Client: The target is the Roadblock/LAMTOR2 domain-containing protein from Komagataella.

Target sequence: MLHSRNIAKVLQQGFKPSQLTDESPLAVALITRDGELLSTAMEKSIISNSQVEGDSSFSKSTLSKNDLKIYSLVAIREYHSYQKTQAESGGKVENWHATTIGERRVLLYSIENTDLLLLSVTRLSYPGDIALIRSQILSETLAAGLQGFKLTAH

Starting minibinder: NSELEREFKERMKFIYEEYADPGFSKKQARKLFKLMAAFYPPKEWPILKRIFKRFLKMVEKRNQ

Predicted complex (target, then binder):
Amino acid sequence: MLHSRNIAKVLQQGFKPSQLTDESPLAVALITRDGELLSTAMEKSIISNSQVEGDSSFSKSTLSKNDLKIYSLVAIREYHSYQKTQAESGGKVENWHATTIGERRVLLYSIENTDLLLLSVTRLSYPGDIALIRSQILSETLAAGLQGFKLTAH
Amino acid sequence: NSELEREFKERMKFIYEEYADPGFSKKQARKLFKLMAAFYPPKEWPILKRIFKRFLKMVEKRNQ
Repeated sequence: MLHSRNIAKVLQQGFKPSQLTDESPLAVALITRDGELLSTAMEKSIISNSQVEGDSSFSKSTLSKNDLKIYSLVAIREYHSYQKTQAESGGKVENWHATTIGERRVLLYSIENTDLLLLSVTRLSYPGDIALIRSQILSETLAAGLQGFKLTAH
Repeated sequence: NSELEREFKERMKFIYEEYADPGFSKKQARKLFKLMAAFYPPKEWPILKRIFKRFLKMVEKRNQ
């Protein structure tokens, strides 16, 4: 059984350092099929108390929760569109989808045996294959802990 | 070609370290390889598969 406190702890594993990149994800979240944020882990802001406006390279490493809500809704719509296109053409439907929004990559990963999705937001310079592998790993951990959790009654 | 091999070997090492469980299986490894390969053009897949096969042998040896 996985409690909400433990979900956030699992999401934090997505920020584990890697020898392949000095970058971290901007956010990792558990979301519903409707784009609602159930649990989030966000890159902590490195906000200096400096009142100088000129140095955006340090202060632009974070997302607002409103941004994340927008990303989740856009990513869900893109994933549904992809699923529809693949179904109509007889193509394979993967359990993940990547969307580029501005200068960021937004990954969705369907969590096996649930009606939930893992959302990952990274900068485009973050290696996409690493982001996808981490999403798969986190999804497996979450699937094990969310066994029996359904938003629809039964 | 040698750059691709170096980069992909580092990816395989990352997978192994991220799944530092004693029971890391060939099935799990193949699943993750498919995900990684999605980010590479098909013309590079033969090289990736060769590196992946060597990685699988290393995993099998360690599990003994």

Consultant: Every structure and binding outcome here is computed rather than measured.

Client: The first candidate is L32F. Binder Leu32, in helix 2, rests against target Ile133 and Gln136. Keep or toss?

Consultant: Either: predicted binding is about the same, so the working design stays. The candidate's placement is too uncertain to say what the larger ring touches.

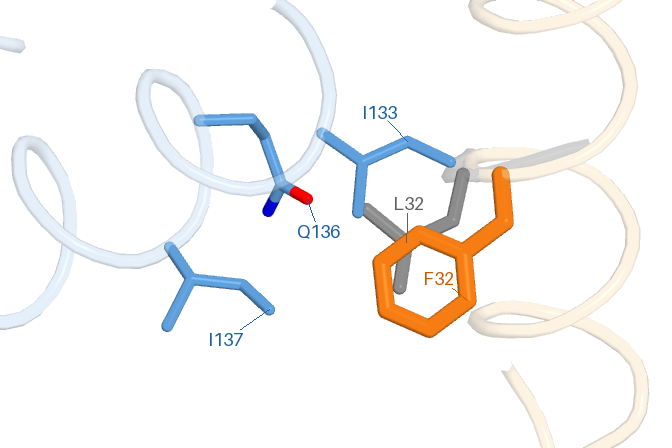
L32F near target Ile133, Gln136 and Ile137, with the old side chain gray, the new one orange and target residues blue. Here and below, any dashes link polar atoms that lie close in one sampled model; the discussion ignores those that don't recur across predictions.

Client: Does D21E+A37L strengthen predicted binding? Neither binder Asp21, in a loop, nor Ala37, in helix 2, steadily touches the target.

Consultant: Yes, predicted binding is stronger, and both swaps enter the working design. Neither new residue makes steady contact, though binder Gln28 gains a hydrogen bond to target Glu140. Any effect is probably indirect.

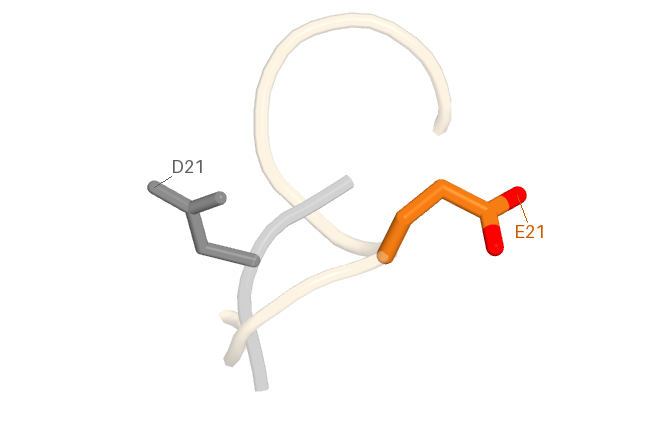
D21E, with no target residue close enough to draw.

Client: How would you characterise E10K+A38G+F39Y? Binder Glu10 grazes target Leu20, Ala38 lies on target Trp96, and Phe39 meets target Gly128, Asp129 and Leu132.

Consultant: Unfavourable: predicted binding suffers, and no reliable pose emerges. Glycine may loosen helix 2 and uncover the tryptophan, while tyrosine's hydroxyl may fit poorly. The swaps' effects cannot be separated.

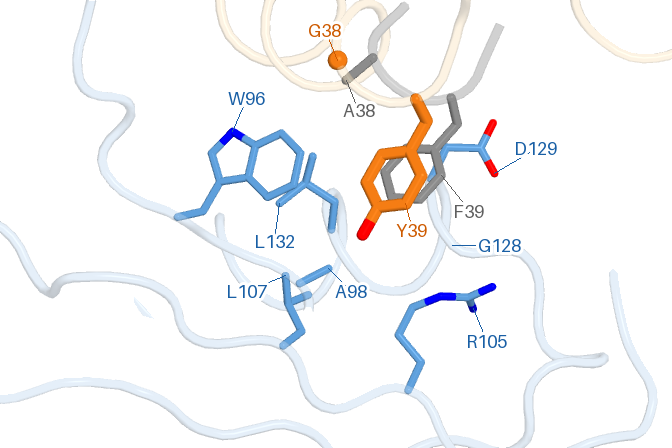
F39Y and A38G near target Trp96, Arg105, Gly128, Asp129 and Leu132.

Client: Keep or toss E18D+M36Q? Binder Glu18, in helix 1, forms salt bridges with target Lys16 and Arg134. Binder Met36, in helix 2, touches target Asp129 and Ile133.

Consultant: Toss; modelled binding worsens, and the pose is uncertain. Aspartate keeps the charge but may fall short of its partners, and glutamine brings a polar amide to a greasy isoleucine.

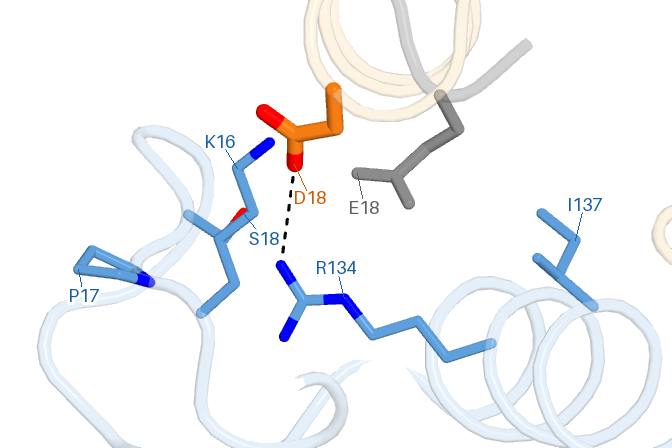
E18D near target Lys16, Ser18 and Arg134.

Client: Is E17Y+M36F predicted to bind more strongly than the working design? Binder Glu17 only brushes target Gln19, and Met36 sits against target Asp129 and Ile133.

Consultant: No, binding is predicted to weaken, with no dependable placement. A rigid ring may not fit where flexible methionine does, although the tyrosine could also be responsible.

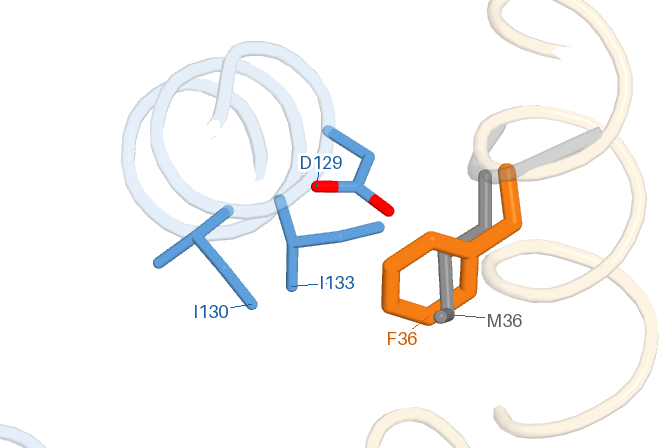
M36F near target Asp129, Ile130 and Ile133.

Client: What is the effect of L32F now, alongside D21E+A37L? Binder Leu32 still contacts target Ile133 and Gln136.

Consultant: Favourable: predicted binding improves, and the swap is carried forward. Phe32 keeps both contacts and reaches target Ile137. Binder Tyr19 gains contact with target Ile133, though it and binder Gln28 lose hydrogen bonds to target Glu140. Broader hydrophobic packing plausibly helps, but the earlier tie suggests that the gain depends on context or on variation between predictions.

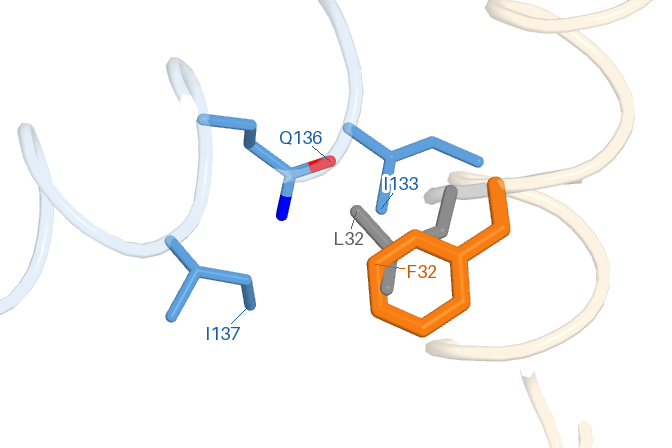
L32F beside target Ile133, Gln136 and Ile137.

Client: Is I51A+R62K one to keep? Binder Ile51 and Arg62, both in helix 3, have no steady target contact.

Consultant: Keep; computed binding improves greatly, making this the working design. Neither replacement steadily touches the target, but helix 1's contacts shift. Binder Ile15 meets target Leu20, and binder Glu18 packs against and hydrogen bonds to target Ser18. Binder Arg11 loses packing with target Asp129, and binder Phe14 with target Ser18 and Ile130. The helices may settle differently, but the contacts don't explain so large a gain.

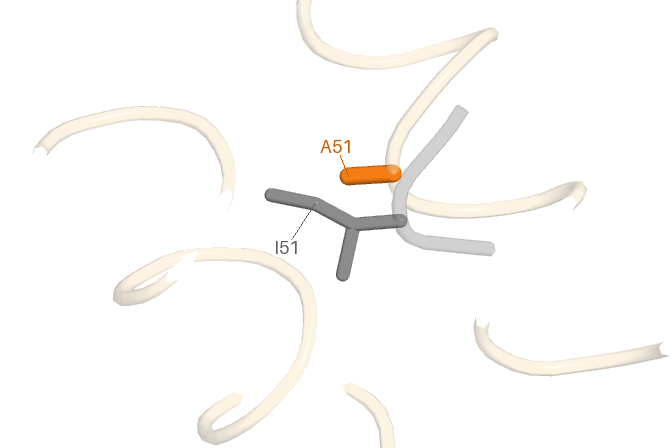
I51A, with no target residue near enough to show.

Client: Is E7K+F39K predicted to give stronger binding? Binder Glu7 has no steady partner, while Phe39, in helix 2, lies against target Arg105, Gly128, Asp129 and Leu132.

Consultant: No, predicted binding is far weaker, and the pose is unreliable. Lysine might seem suited to target Asp129, but it removes the broad ring and brings positive charge near target Arg105. That seems likelier to matter than E7K.

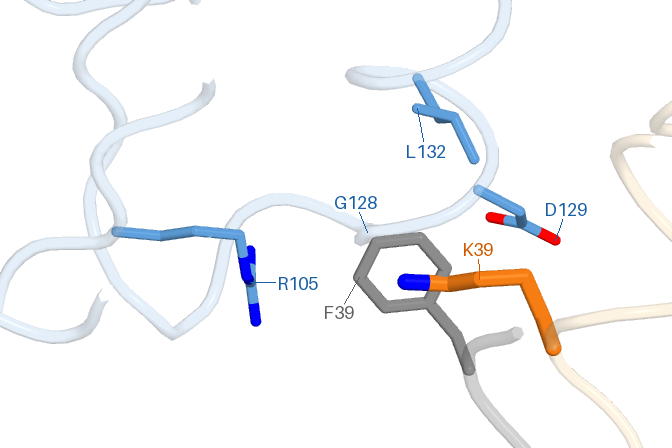
F39K near target Arg105, Gly128, Asp129 and Leu132.

Client: Characterise S2K+M12F+Y19N. Binder Ser2 and Met12 make no steady target contact. Binder Tyr19 hydrogen bonds to target Ser18 and lies against target Ile130, Ile133, Arg134 and Ile137.

Consultant: Favourable: modelled binding improves, and all three join the working design. Lys2 and Phe12 stay off the interface, while Asn19 hydrogen bonds to target Arg134. Binder Glu18 gains a salt bridge to that arginine and a backbone hydrogen bond to target Lys16, and binder Phe32 regains target Ile137. Binder Lys31 loses its packing on target Gln136, and binder Phe39 its packing on target Arg105. The smaller asparagine may make room for this polar network, though it cannot take sole credit.

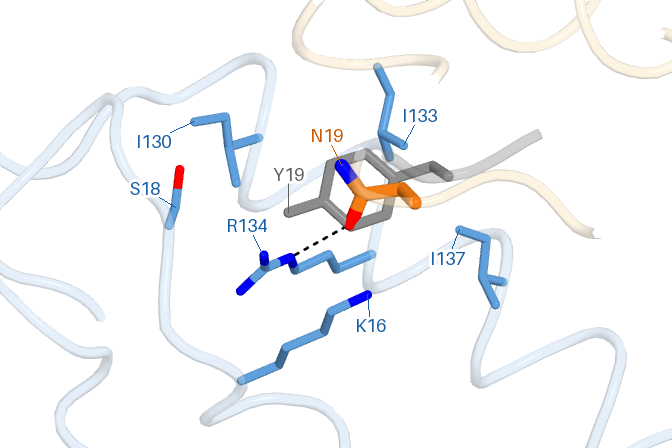
Y19N among target Ser18, Ile130, Ile133, Arg134 and Ile137.

Client: Keep or toss M36L+F39V? Binder Met36 covers target Asp129 and Ile133, and Phe39 covers target Gly128, Asp129 and Leu132.

Consultant: Toss; expected binding falls sharply, without a trustworthy pose. Both replacements are hydrophobic, so shape may be the problem. Valine has much less reach than phenylalanine and is less at home in a helix.

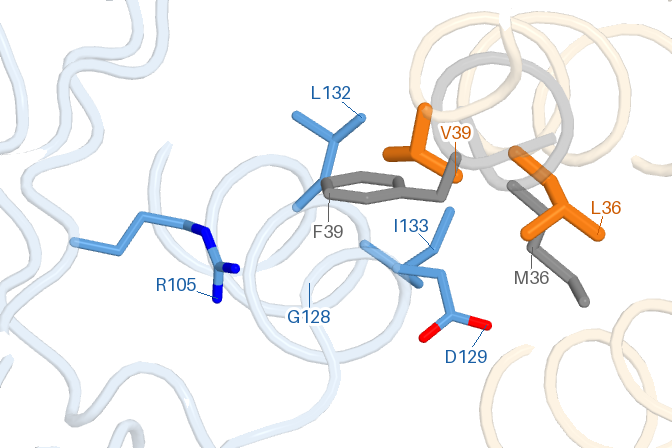
F39V and M36L near target Gly128, Asp129, Leu132 and Ile133.

Client: Does R11K+L35V tighten modelled binding? Binder Arg11 touches target Leu20 and forms a salt bridge with target Asp129. Binder Leu35 nestles among target Trp96, Leu132, Ile133 and Gln136.

Consultant: No, predicted binding weakens greatly. Lys11 keeps the salt bridge but loses target Leu20, and Val35 retains only target Leu132 and Ile133. These conservative swaps apparently leave too little side chain to cover the surface.

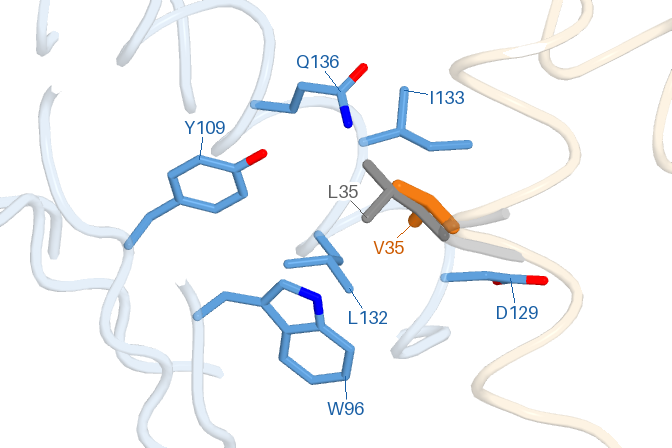
L35V among target Trp96, Leu132, Ile133 and Gln136.

Client: What is the effect of E7L+M36L+F39A? Binder Glu7 lacks steady contact, Met36 meets target Asp129 and Ile133, and Phe39 meets target Gly128, Asp129 and Leu132.

Consultant: Very unfavourable: computed binding drops steeply, and the placement is uncertain. Alanine would leave the ring's space mostly empty. Every candidate replacing Phe39 has fared worse, which suggests that the ring matters, although each carries other swaps.

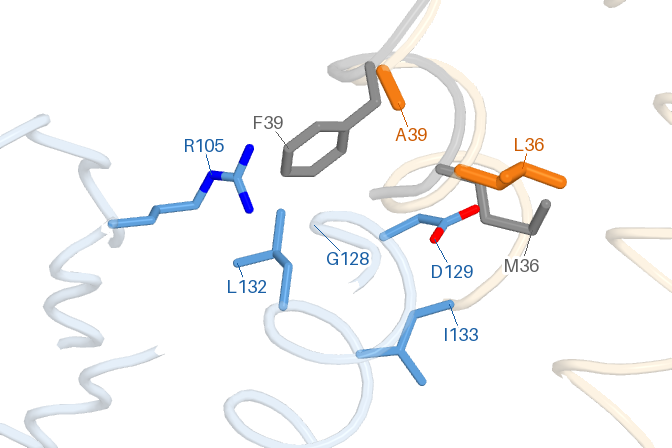
F39A and M36L laid onto the earlier design's pose, near target Gly128, Asp129, Leu132 and Ile133.

Client: Should E18Y+K31N be kept? Binder Glu18 hydrogen bonds with target Lys16, Ser18 and Gln19 and forms a salt bridge with target Arg134. Binder Lys31, in helix 2, pairs with target Glu140.

Consultant: Toss it; predicted binding is much worse. Tyr18 has no steady contact, and Asn31 trades the salt bridge for a hydrogen bond to target Gln136. Binder Phe39 gains target Arg105, but binder Ile15 loses target Leu20 and binder Asn19 loses its bond to target Arg134. Dismantling the glutamate's network is the likeliest cause.

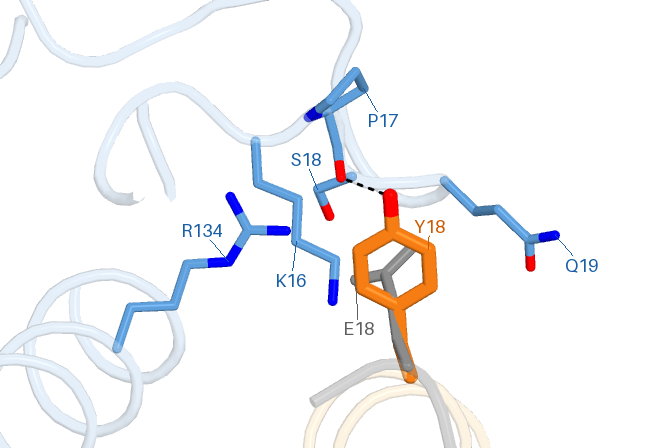
E18Y near target Lys16, Ser18, Gln19 and Arg134.

Client: Is E18D+K31F+F32N expected to bring stronger binding? Binder Glu18 links the target's Lys16 to Gln19 loop with its Arg134, Lys31 pairs with target Glu140, and Phe32 rests on target Ile133 and Ile137.

Consultant: No, modelled binding is far weaker, and no pose is convincing. Aspartate may again be too short, and asparagine is a poor cover for two isoleucines. K31F cannot be judged separately.

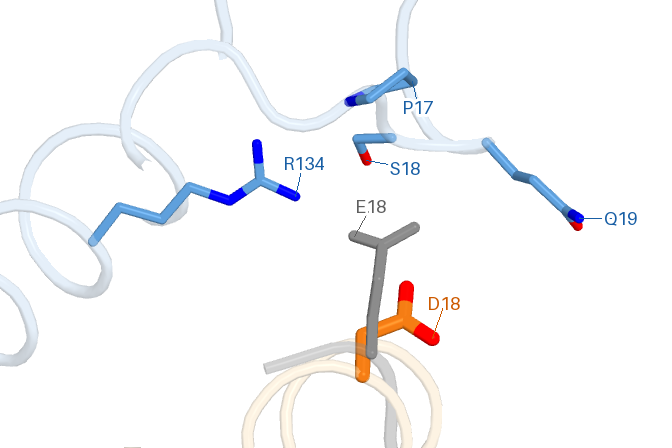
E18D laid onto the earlier design's pose, near target Ser18, Gln19 and Arg134.

Client: How would you describe F14M+K31L? Binder Phe14, in helix 1, leans on target Gln19 and Leu20, and binder Lys31 has its salt bridge to target Glu140.

Consultant: Favourable: predicted binding improves, and both swaps are adopted. Met14 keeps both contacts and adds a backbone hydrogen bond to target Gln19. Leu31 packs against target Gln136, and binder Phe39 regains target Arg105. Flexible methionine may suit the loop better, and the salt bridge appears dispensable, though neither swap is isolated.

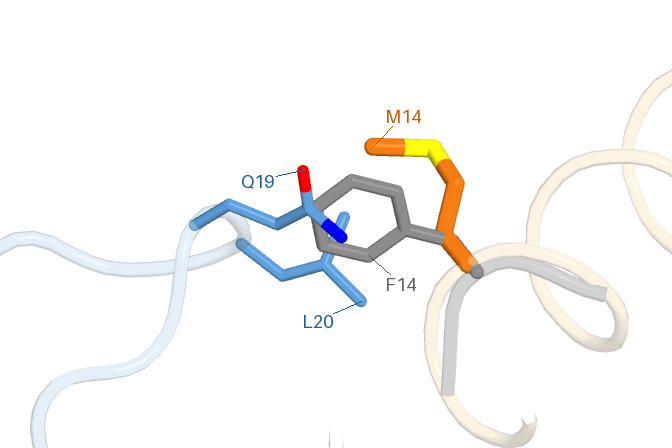
F14M beside target Gln19 and Leu20.

Client: Keep or toss F32Y+M36L? Binder Phe32 sits on target Ile133 and Ile137, and Met36 on target Asp129 and Ile133.

Consultant: Toss; binding is predicted to worsen. Leu36 keeps both contacts, but Tyr32 loses target Ile137. Binder Met14 also loses its hydrogen bond to target Gln19, while binder Ile15 and Phe39 part from target Ile130 and Arg105, respectively. The added hydroxyl may sit badly on this hydrophobic patch, though leucine could contribute to the shift.

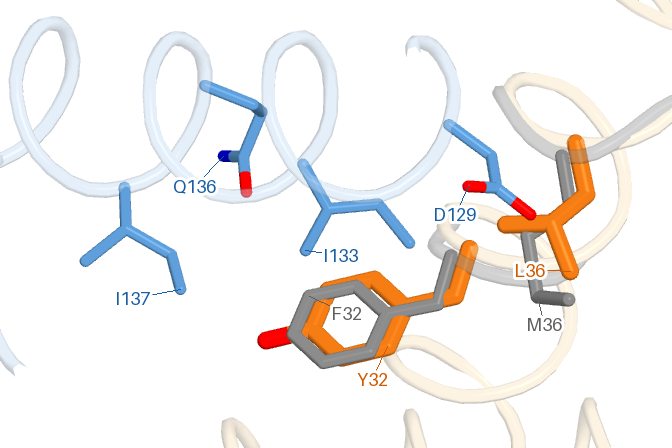
F32Y and M36L near target Asp129, Ile133, Gln136 and Ile137.

Client: Which design comes out best overall?

Consultant: The one carrying S2K+M12F+F14M+Y19N+D21E+K31L+L32F+A37L+I51A+R62K. Its modelled interface is confident, and it is predicted to bind far better than the start.

Final sequence: NKELEREFKERFKMIYEENAEPGFSKKQARLFFKLMLAFYPPKEWPILKRAFKRFLKMVEKKNQ

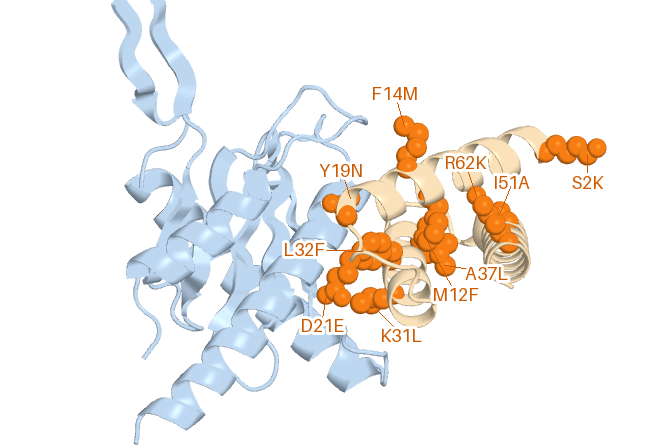
The final complex, with the target pale blue, the binder pale orange and side chains that differ from the start as orange spheres.

Client: What does this target want from a binder?

Consultant: The predictions favour a hydrophobic face on helix 2. Binder Leu35 and Ala38 cover target Trp96, with Leu35 also reaching target Leu132 and Ile133. Binder Phe32 spans target Ile133 and Ile137, Met36 adjoins it on target Ile133, Leu31 meets target Gln136, and Phe39 spreads over target Arg105, Gly128, Asp129 and Leu132.

On helix 1, they favour a long acidic side chain at position 18, linking target Arg134 to the Ser18 loop, and a small hydrogen-bonding neighbour at 19. Binder Arg11 supplies a positive partner for target Asp129, while Met14 and Ile15 provide nonpolar cover for target Leu20.

They disfavour shortening or removing binder Glu18, shrinking Leu35, replacing Phe39, and putting polar groups at 32 or 36. Most of that evidence comes from combined swaps, so it is firmer as a pattern than for any single residue.